Fitting an antibody to a charged, helical surface

The surface this antibody covers is mostly helical and crowded with arginines, aspartates and glutamates. It belongs to a putative molybdenum transport protein from Frankia, an ATP-binding member of the ABC superfamily, represented here by a partial sequence.

The target: MFQDYLLFPHLRARDNVAFGLRARLGQSRRHARDRADSWLERFGIGELGDRRPGALSGGQSQRVALARALATEPRLLLLDEPLAALDSTTRGEVRTFLRTVLPTLSAPVLIVTHDPTDAEVLADRTIAFEAGHVVAAGA

The starting antibody Fv: VH: QVQLQQSDAELVKPGASVKISCKASGYKLTGYFMHWAKQKPEQGLEWIGYIKAKYDSTKYNEKFKGKATLTADKSSSTAYMQLNSLTSEDSAVYFCKRGFLEHWGQGTTLTVSS VL: DIQMTQSPASLSVSVGETVTITCRASENINRLLAWYQQKQGKSPQLLVYAATNLADGVPSRFSGSGSGTQYSLKINSLQSEDFGSYYCQHNDPLSQTFGGGTRLEIK

Co-folded model of the target and the binder:
Amino acid sequence: MFQDYLLFPHLRARDNVAFGLRARLGQSRRHARDRADSWLERFGIGELGDRRPGALSGGQSQRVALARALATEPRLLLLDEPLAALDSTTRGEVRTFLRTVLPTLSAPVLIVTHDPTDAEVLADRTIAFEAGHVVAAGA
Amino acid sequence: QVQLQQSDAELVKPGASVKISCKASGYKLTGYFMHWAKQKPEQGLEWIGYIKAKYDSTKYNEKFKGKATLTADKSSSTAYMQLNSLTSEDSAVYFCKRGFLEHWGQGTTLTVSS
Amino acid sequence: DIQMTQSPASLSVSVGETVTITCRASENINRLLAWYQQKQGKSPQLLVYAATNLADGVPSRFSGSGSGTQYSLKINSLQSEDFGSYYCQHNDPLSQTFGGGTRLEIK
């Protein structure tokens, strides 16, 4: 998911989130806009809908990208190193945000991370890999 | 800190209209949906609808179409609900609420009495 | 339109007992369900969101469970401050439906 988090730079945050709703699900402009706004609101960035990606902080951009990924209600959410590119302050803020939001999702969430803090804070269960093989599994 | 302050209790006659206010502070009114709910004595809560103040766009529970009109004033950060053609069935406590989980106003008691 | 059926409508129990309140949705609501507590003369207070998650500051004696169309709120070891009304809510951001409520009386 976050490997594809590059937002369309010419679209407002709201329009980034609404993209799949309009293009894939055929929703009206008003319906897609209201649904996108509801995701931004749910993620604590409801006031940022008119901003383009260049005017967002790294943490804000991550929230918009997550909202876009979720707006079409995927059957699985994959987070590949979701915090890896963030400075320590932003990393803490986004980790706290993910801790509060991920449990509310109806889709299963798979997180891939090298940081044991991410696994401890965010996961219900963990699987450890070494050299491509499972070496531990736990709750 | 998010706060929703509603207008004072109202006592009105049947057939009149009333306008209940909900003043928002601690956030931008335009950034969030404002929901409204009705609670009659000894009865449950009913969702009335929402307004998105940024667009003045609304959605209503079918039961309240024609009864309730939701508006907002961005400059005063205040959402409004107007109730028309009042009857005793409209006597209730009315709440405004930001978003879908938390941040409720304190409630406004409406009494419709002849 | 989604309908929420909550039971029981009222319940009288002693301090220390365990209470279960149920809520049935007319169709799958995908755990978009909240539980609220309301004291007389007060606004509703969030207890549980997303069917199972306790809101901040809610005692661990409260728990939510369920999926699909069937949901429950459980209160273990009831305390005197737990009396009041309880509501489930299908909490879609663009549409909301409340259950009929449960009045919990402590004797």
């Amino acid at each position: 998911m976050f490997q594809d988090y590059l937002l369309f730079p010419h679209l407002r945050a709201r329009d980034n989130v609404a993209f799949g709703l309009r293009a894939r699900l055929g929703q009206s402009r008003r319906h897609a806009r209201d649904r996108a706004d509801s995701w931004l609101e749910r993620f604590g960035i409801g006031e940022l809908g008119d901003r383009r990606p260049g005017a967002l902080s790294g943490g804000q951009s991550q929230r918009v990208a997550l909202a876009r990924a979720l707006a079409t209600e995927p059957r699985l959410l994959l987070l590949d190193e979701p915090l890896a590119a963030l400075d320590s302050t932003t990393r803490g803020e986004v980790r706290t945000f993910l801790r509060t939001v991920l449990p509310t999702l109806s889709a299963p969430v798979l997180i891939v991370t090298h940081d044991p803090t991410d696994a401890e804070v965010l996961a219900d269960r963990t699987i450890a890999f070494e050299a491509g093989h499972v070496v531990a599994a736990g709750a | 800190q998010v706060q929703l302050q509603q207008s004072d209790a109202e006592l009105v006659k049947p057939g009149a209209s009333v306008k209940i206010s909900c003043k928002a502070s601690g956030y931008k009114l335009t950034g969030y949906f404002m929901h409204w709910a009705k609670q009659k004595p000894e009865q449950g809560l009913e969702w009335i609808g929402y307004i998105k103040a940024k667009y003045d766009s609304t959605k209503y529970n079918e039961k309240f179409k024609g009864k309730a009109t939701l508006t907002a004033d961005k400059s005063s950060s205040t959402a409004y609900m107007q109730l028309n053609s009042l009857t005793s069935e409209d006597s209730a406590v009315y709440f405004c609420k930001r978003g879908f989980l938390e941040h409720w106003g304190q409630g406004t008691t409406l009494t419709v009495s002849s | 339109d989604i309908q929420m059926t909550q039971s029981p409508a009222s319940l009288s129990v002693s301090v220390g007992e365990t209470v279960t309140i149920t809520c049935r949705a007319s169709e799958n609501i995908n755990r978009l369900l909240a539980w609220y507590q309301q004291k007389q003369g007060k606004s509703p207070q969030l207890l549980v969101y997303a069917a199972t998650n306790l809101a901040d500051g809610v005692p661990s004696r409260f728990s939510g469970s369920g999926s699909g169309t069937q949901y429950s709120l459980k209160i273990n070891s009831l305390q005197s401050e737990d009396f009041g009304s309880y509501y489930c809510q299908h909490n879609d951001p663009l549409s909301q439906t409340f259950g009929g409520g449960t009045r919990l009386e402590i004797k």

All structures and effects described here come from a structure prediction model rather than from measurement, and real binding may differ. Antibody residues are marked HC (heavy chain) or LC (light chain), and unmarked residues belong to the target. Numbering runs sequentially along each chain. Each mutant is built on, and compared with, the best design so far.

Problem: HC Y32, in CDR-H1, rests against E41 and E47. What does HC Y32D do?

Solution: Predicted affinity falls sharply, and the antibody can no longer be placed reliably. Aspartate removes the ring and puts a negative charge beside glutamates, which probably repel it.

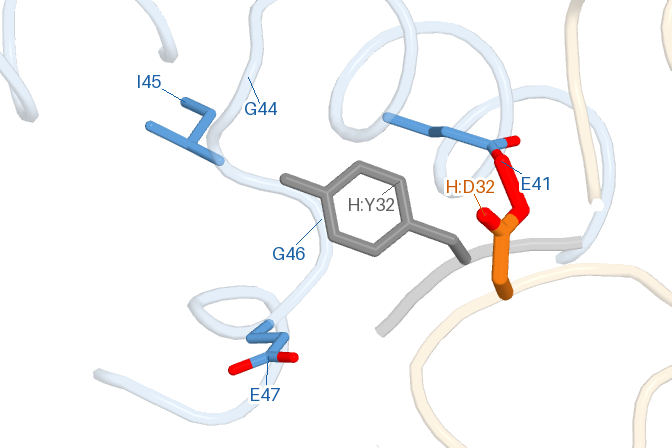
HC Y32D near E41, G46 and E47, with the old side chain gray, the new one orange and target residues blue. In every panel, a dashed line is a polar contact in that particular model; the discussion ignores those that don't recur across predictions.

Problem: HC F33, in CDR-H1, lies across D34, D37, S38 and E41, and its backbone hydrogen-bonds to E41. HC Y50, in CDR-H2, hydrogen-bonds to D34. How do HC F33L and HC Y50F fare together?

Solution: The pair brings a large fall in predicted affinity and leaves the binding mode uncertain. The lost ring, the lost hydroxyl or both could be responsible.

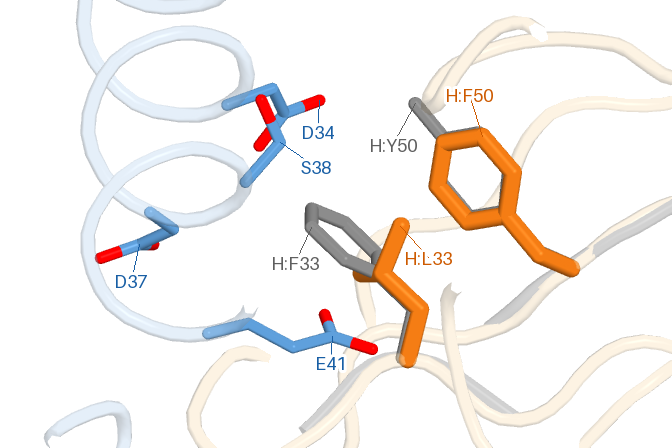
HC F33L and HC Y50F, overlaid on the earlier pose beside D34, D37, S38 and E41.

Problem: HC Y55, in CDR-H2, hydrogen-bonds to R14 and D37 and leans on R14 and R33. HC F100, in CDR-H3, touches R42. What follows from HC Y55W with HC F100Y?

Solution: Predicted affinity rises, and both substitutions carry forward. Tryptophan gives up the hydrogen bonds but stays against the arginines, while HC Y100 keeps R42 and adds a backbone hydrogen bond to E41. Elsewhere, HC S57 replaces HC Y50 as a partner for D34, LC R31 reaches P103, and LC L32 takes over T104 from LC Y49. Broad rings suit arginine's flat, charged end, which may help, but neither substitution can be credited alone.

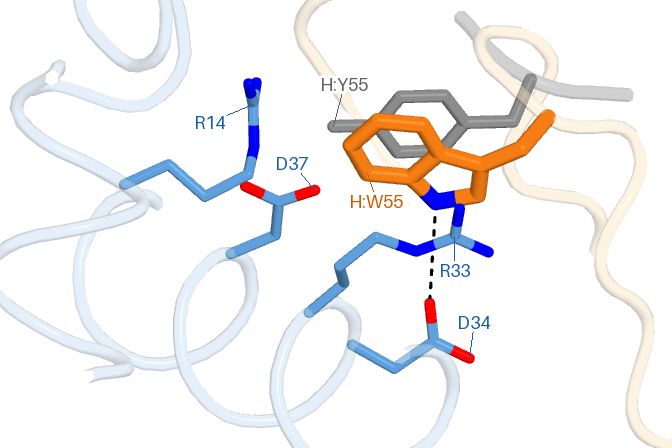
HC Y55W with R14, R33, D34 and D37.

Problem: LC R31, in CDR-L1, now meets P103. Does LC R31K make a difference?

Solution: Predicted affinity holds steady, so arginine stays. Lysine settles against T104 instead, apparently an even trade.

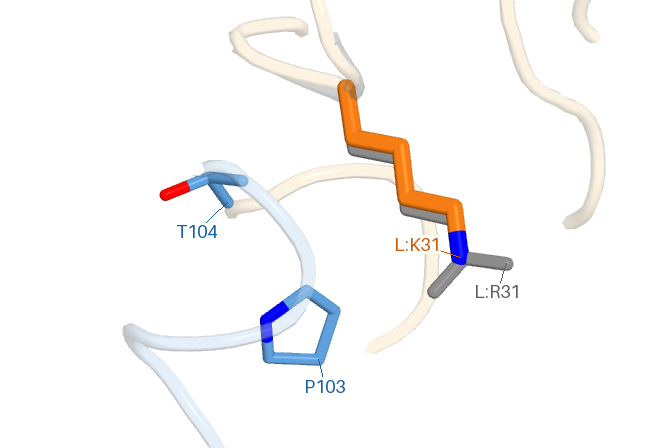
LC R31K beside P103 and T104.

Problem: HC Y100 lies against R42, with its backbone bonded to E41. What about HC Y100L?

Solution: Little changes in predicted affinity, and tyrosine is retained. Leucine loses the hydrogen bond but still covers R42, suggesting that this contact does not require a ring.

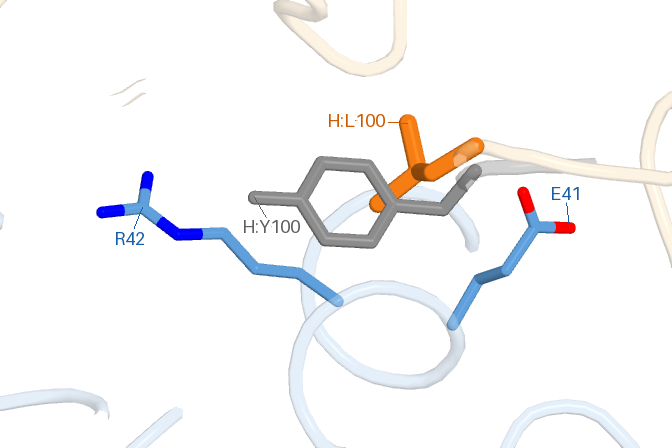
HC Y100L beside E41 and R42.

Problem: HC G31, in CDR-H1, only grazes E41, G46 and E47, while HC K52, in CDR-H2, forms a salt bridge with D37. What happens with HC G31S and HC K52Y?

Solution: Predicted affinity falls steeply, and no dependable arrangement of the complex emerges. Losing the salt bridge is a plausible cause, though this mutant alone cannot separate the substitutions.

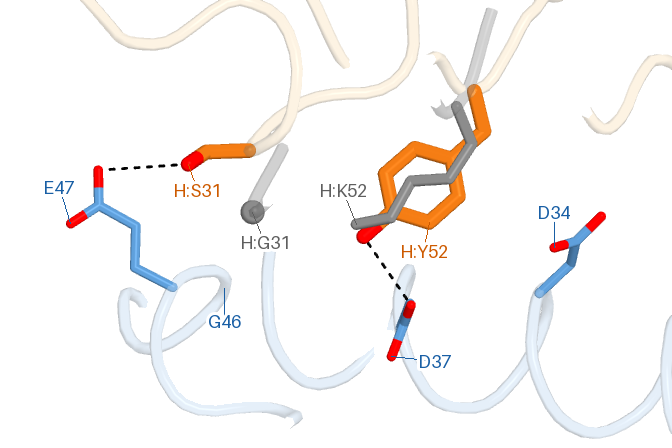
HC G31S and HC K52Y with D34, D37, G46 and E47.

Problem: HC Y27, in CDR-H1, makes faint contact with E47. How does HC Y27Q compare?

Solution: It lowers predicted affinity and is dropped. Glutamine gains a hydrogen bond to E47, so the contacts do not explain the result.

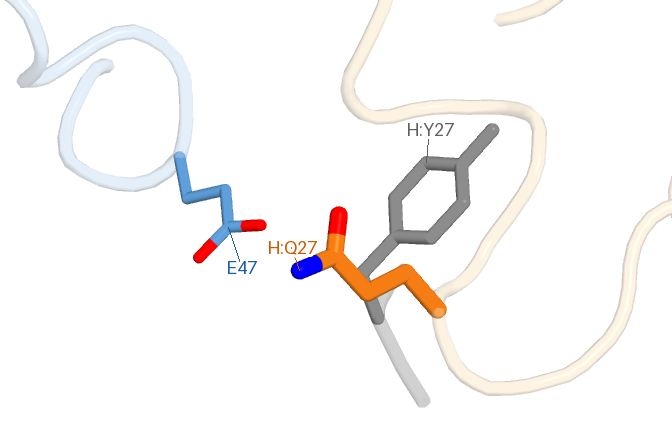
HC Y27Q next to E47.

Problem: HC F33 spans the helix from D34 to E41, and HC Y100 meets E41 and R42. What comes of pairing HC F33L with HC Y100F?

Solution: A large fall in predicted affinity follows, with the antibody's position unresolved. The starting design already had HC F100, so suspicion rests mainly on HC F33L.

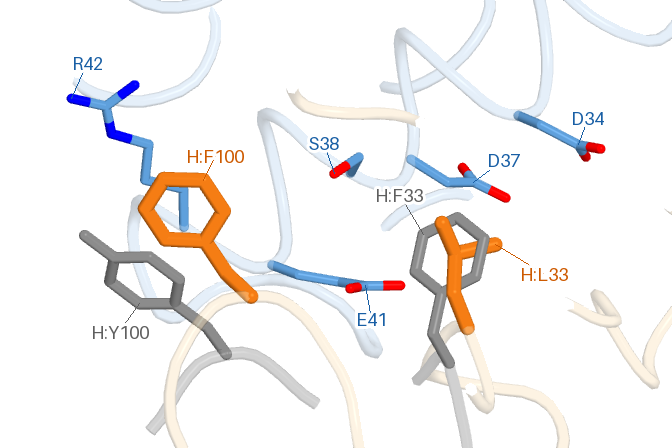
HC F33L and HC Y100F with D34, D37, S38, E41 and R42.

Problem: The framework residue LC Y49 touches T100, and HC F33 still covers its stretch of helix. What if LC Y49D accompanies HC F33L?

Solution: Again predicted affinity falls a long way, without a trustworthy pose. The leucine is common to several such failures, hinting that it cannot replace the flat ring, although it is never tested alone.

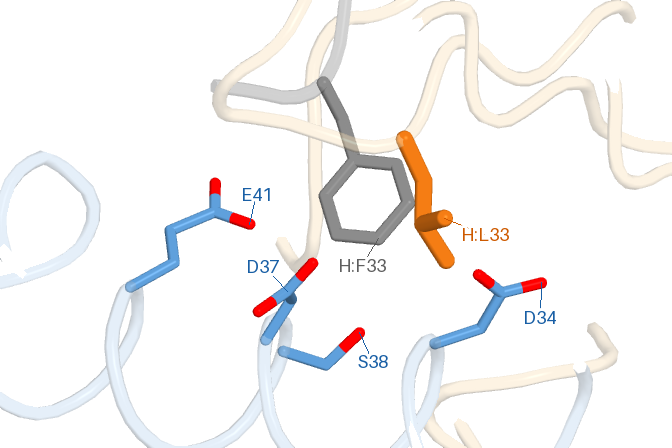
HC F33L with D34, D37, S38 and E41.

Problem: HC W55 sits against R14 and R33, and LC N53, in CDR-L2, brushes R99 and T100. Where do HC W55Y and LC N53V lead?

Solution: Predicted affinity stays about level, and neither is kept. Tyrosine contacts the same arginines and hydrogen-bonds to R14, while valine scarcely reaches T100. The light chain gains contact at D34 and R35 but loses some at P103 and T104. Either ring seems acceptable beside the arginines.

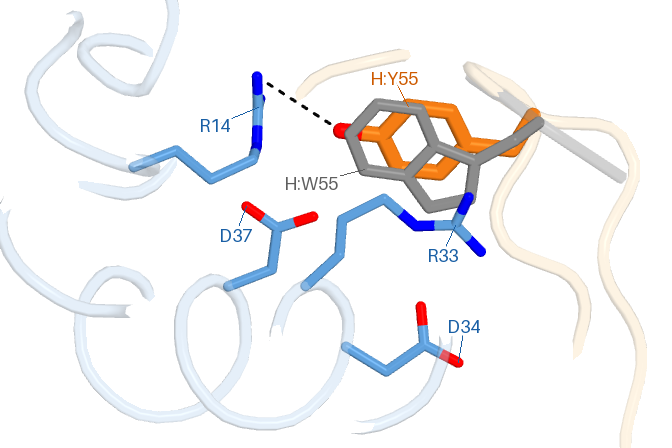
HC W55Y with R14, R33, D34 and D37.

Problem: HC G99, in CDR-H3, skims E41, and HC W55 remains on R14 and R33. What is the effect of HC W55D plus HC G99K?

Solution: Predicted affinity falls heavily. The antibody shifts, aspartate finds no stable partner, lysine hardly engages E41, and CDR-L1 loses contacts with P103, T104 and S106. Opposite charges look attractive on paper, but neither new residue forms a salt bridge. The missing ring or the bulk added in place of glycine may be to blame.

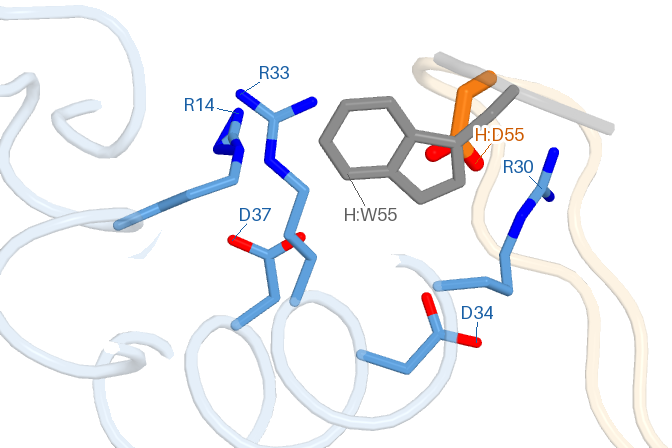
HC W55D with R14, R30, R33, D34 and D37.

Problem: HC Y32 covers E41, G46 and E47, while LC N30, in CDR-L1, meets T104 and S106. How does the design respond to HC Y32W and LC N30S?

Solution: There is no clear change in predicted affinity, so both are set aside. Tryptophan stays on the glutamates and hydrogen-bonds to E47, while serine makes only glancing contacts. Together with the aspartate result, this suggests that HC position 32 suits an aromatic ring.

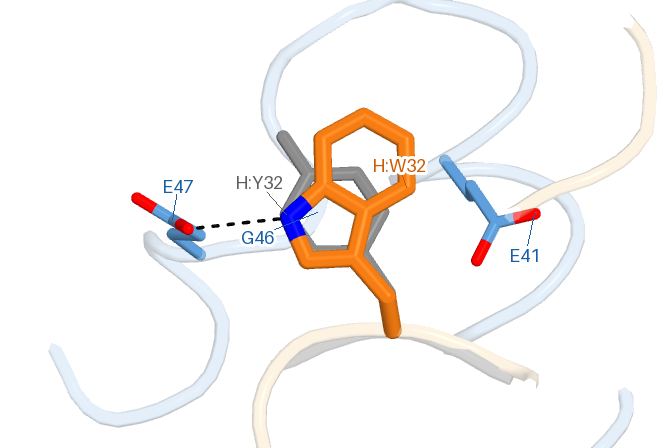
HC Y32W with E41, G46 and E47.

Problem: HC F33 contacts D34, D37, S38 and E41, whereas HC T58, in CDR-H2, has no consistent partner. What do HC F33H and HC T58V do?

Solution: They leave predicted affinity roughly unchanged and are not adopted. Histidine covers less of the helix but keeps the backbone bond to E41 and adds a side-chain one, which may compensate. Valine remains unengaged.

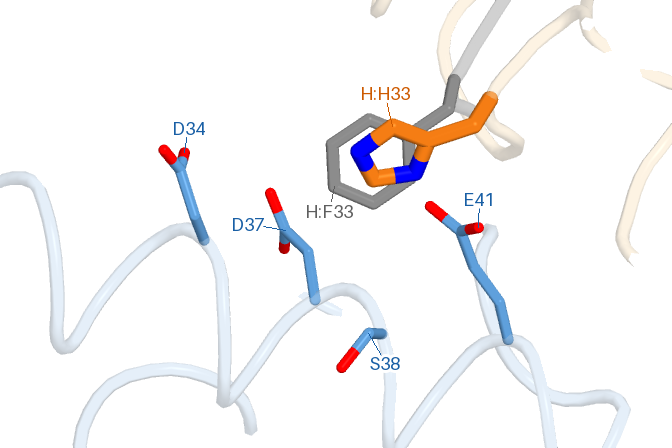
HC F33H with D34, D37, S38 and E41.

Problem: HC G31 lies just within reach of E41, G46 and E47. What does HC G31S do by itself?

Solution: Predicted affinity rises, making this the best design so far. Serine presses against E47, probably filling space that glycine leaves empty. HC Y50 regains its bond to D34 and LC L94 contacts D34 and R35, although HC K28 loses its backbone bond to E47 and LC Y49 leaves T100. The result also points to HC K52Y as the likely trouble in the earlier pair.

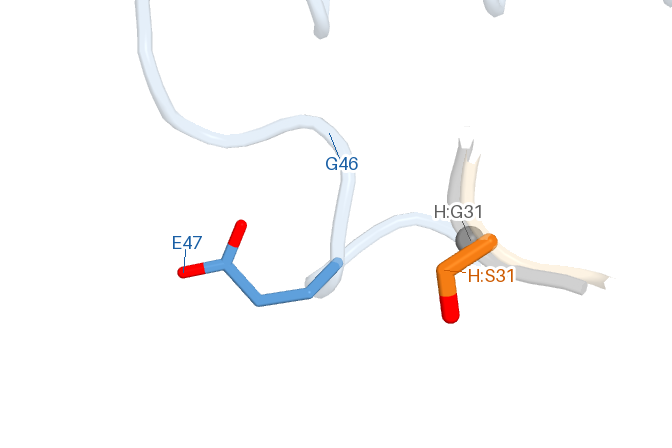
HC G31S beside G46 and E47.

Problem: HC F33 rests on D34, D37, S38 and E41, and LC R31 on P103. What results from HC F33D with LC R31Y?

Solution: The fall in predicted affinity is large, and the docking becomes uncertain. An aspartate among acidic neighbors is probably repelled, though the light-chain substitution may contribute.

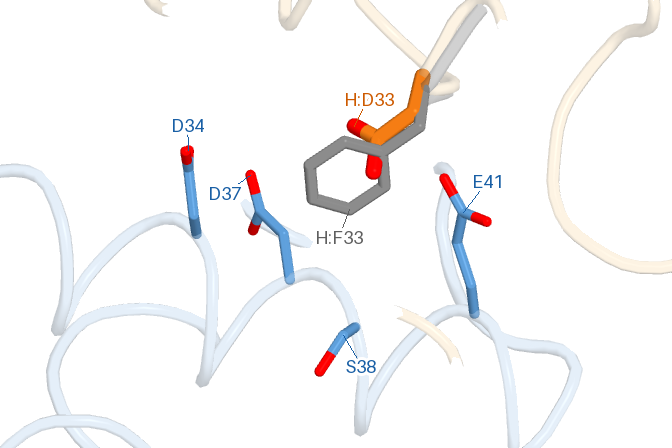
HC F33D, overlaid on the earlier pose beside D34, D37, S38 and E41.

Problem: In CDR-L3, LC D92 forms a salt bridge with R35, and LC L94 touches D34, R35 and S38. How do LC D92W and LC L94H fare?

Solution: Predicted affinity rises, and both are kept. Tryptophan trades the salt bridge for contact with S38, W39 and R42. Histidine stays against D34 and hydrogen-bonds to its backbone and to S38. HC Y100 also engages E41 more closely, and LC Y49 returns to T100. Broader packing and new hydrogen bonds plausibly outweigh the lost charge pair, but each substitution's share is unknown.

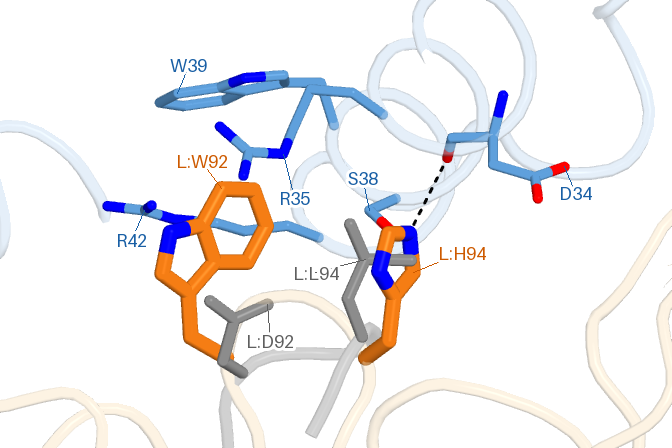
LC D92W and LC L94H with D34, R35, S38, W39 and R42.

The best design overall carries HC G31S, HC Y55W, HC F100Y, LC D92W and LC L94H. Its predicted affinity is far above that of the starting antibody, and its interface is modelled with confidence.

Its sequence: VH: QVQLQQSDAELVKPGASVKISCKASGYKLTSYFMHWAKQKPEQGLEWIGYIKAKWDSTKYNEKFKGKATLTADKSSSTAYMQLNSLTSEDSAVYFCKRGYLEHWGQGTTLTVSS VL: DIQMTQSPASLSVSVGETVTITCRASENINRLLAWYQQKQGKSPQLLVYAATNLADGVPSRFSGSGSGTQYSLKINSLQSEDFGSYYCQHNWPHSQTFGGGTRLEIK

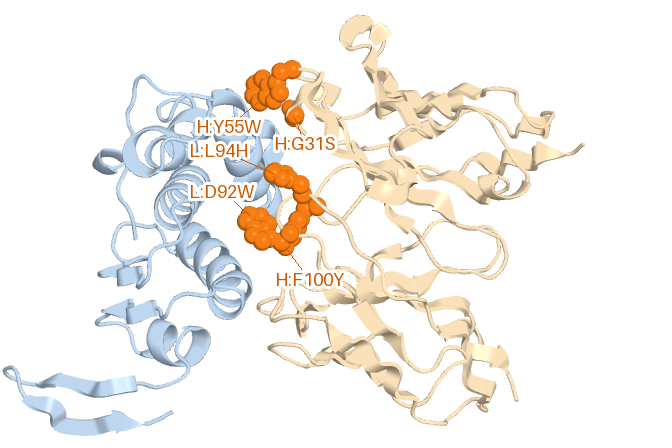
The whole final complex, with the target pale blue, the antibody pale orange and side chains that differ from the start as orange spheres.

What this target appears to want is aromatic coverage of the helix running through D34 to R42, supported by well-placed polar groups. The predictions favor a flat ring at HC position 33, either phenylalanine or histidine, and tyrosine or tryptophan at HC position 32. Beside E47, they prefer serine to glycine at HC position 31, the only gain traced to a single substitution. They also favor keeping HC Y27, and keeping HC K52 opposite D37.

Near the arginines, the favored designs have tryptophan or tyrosine at HC position 55, against R14 and R33, and a bulky side chain at HC position 100, against R42. In the light chain, the predictions favor LC W92 and LC H94 as a pair around S38.

They argue against replacing interface rings with aspartate, even beside arginines, and against HC F33L, HC K52Y and possibly HC G99K. Apart from HC Y32D, these warnings come from paired substitutions, so the blame is inferred.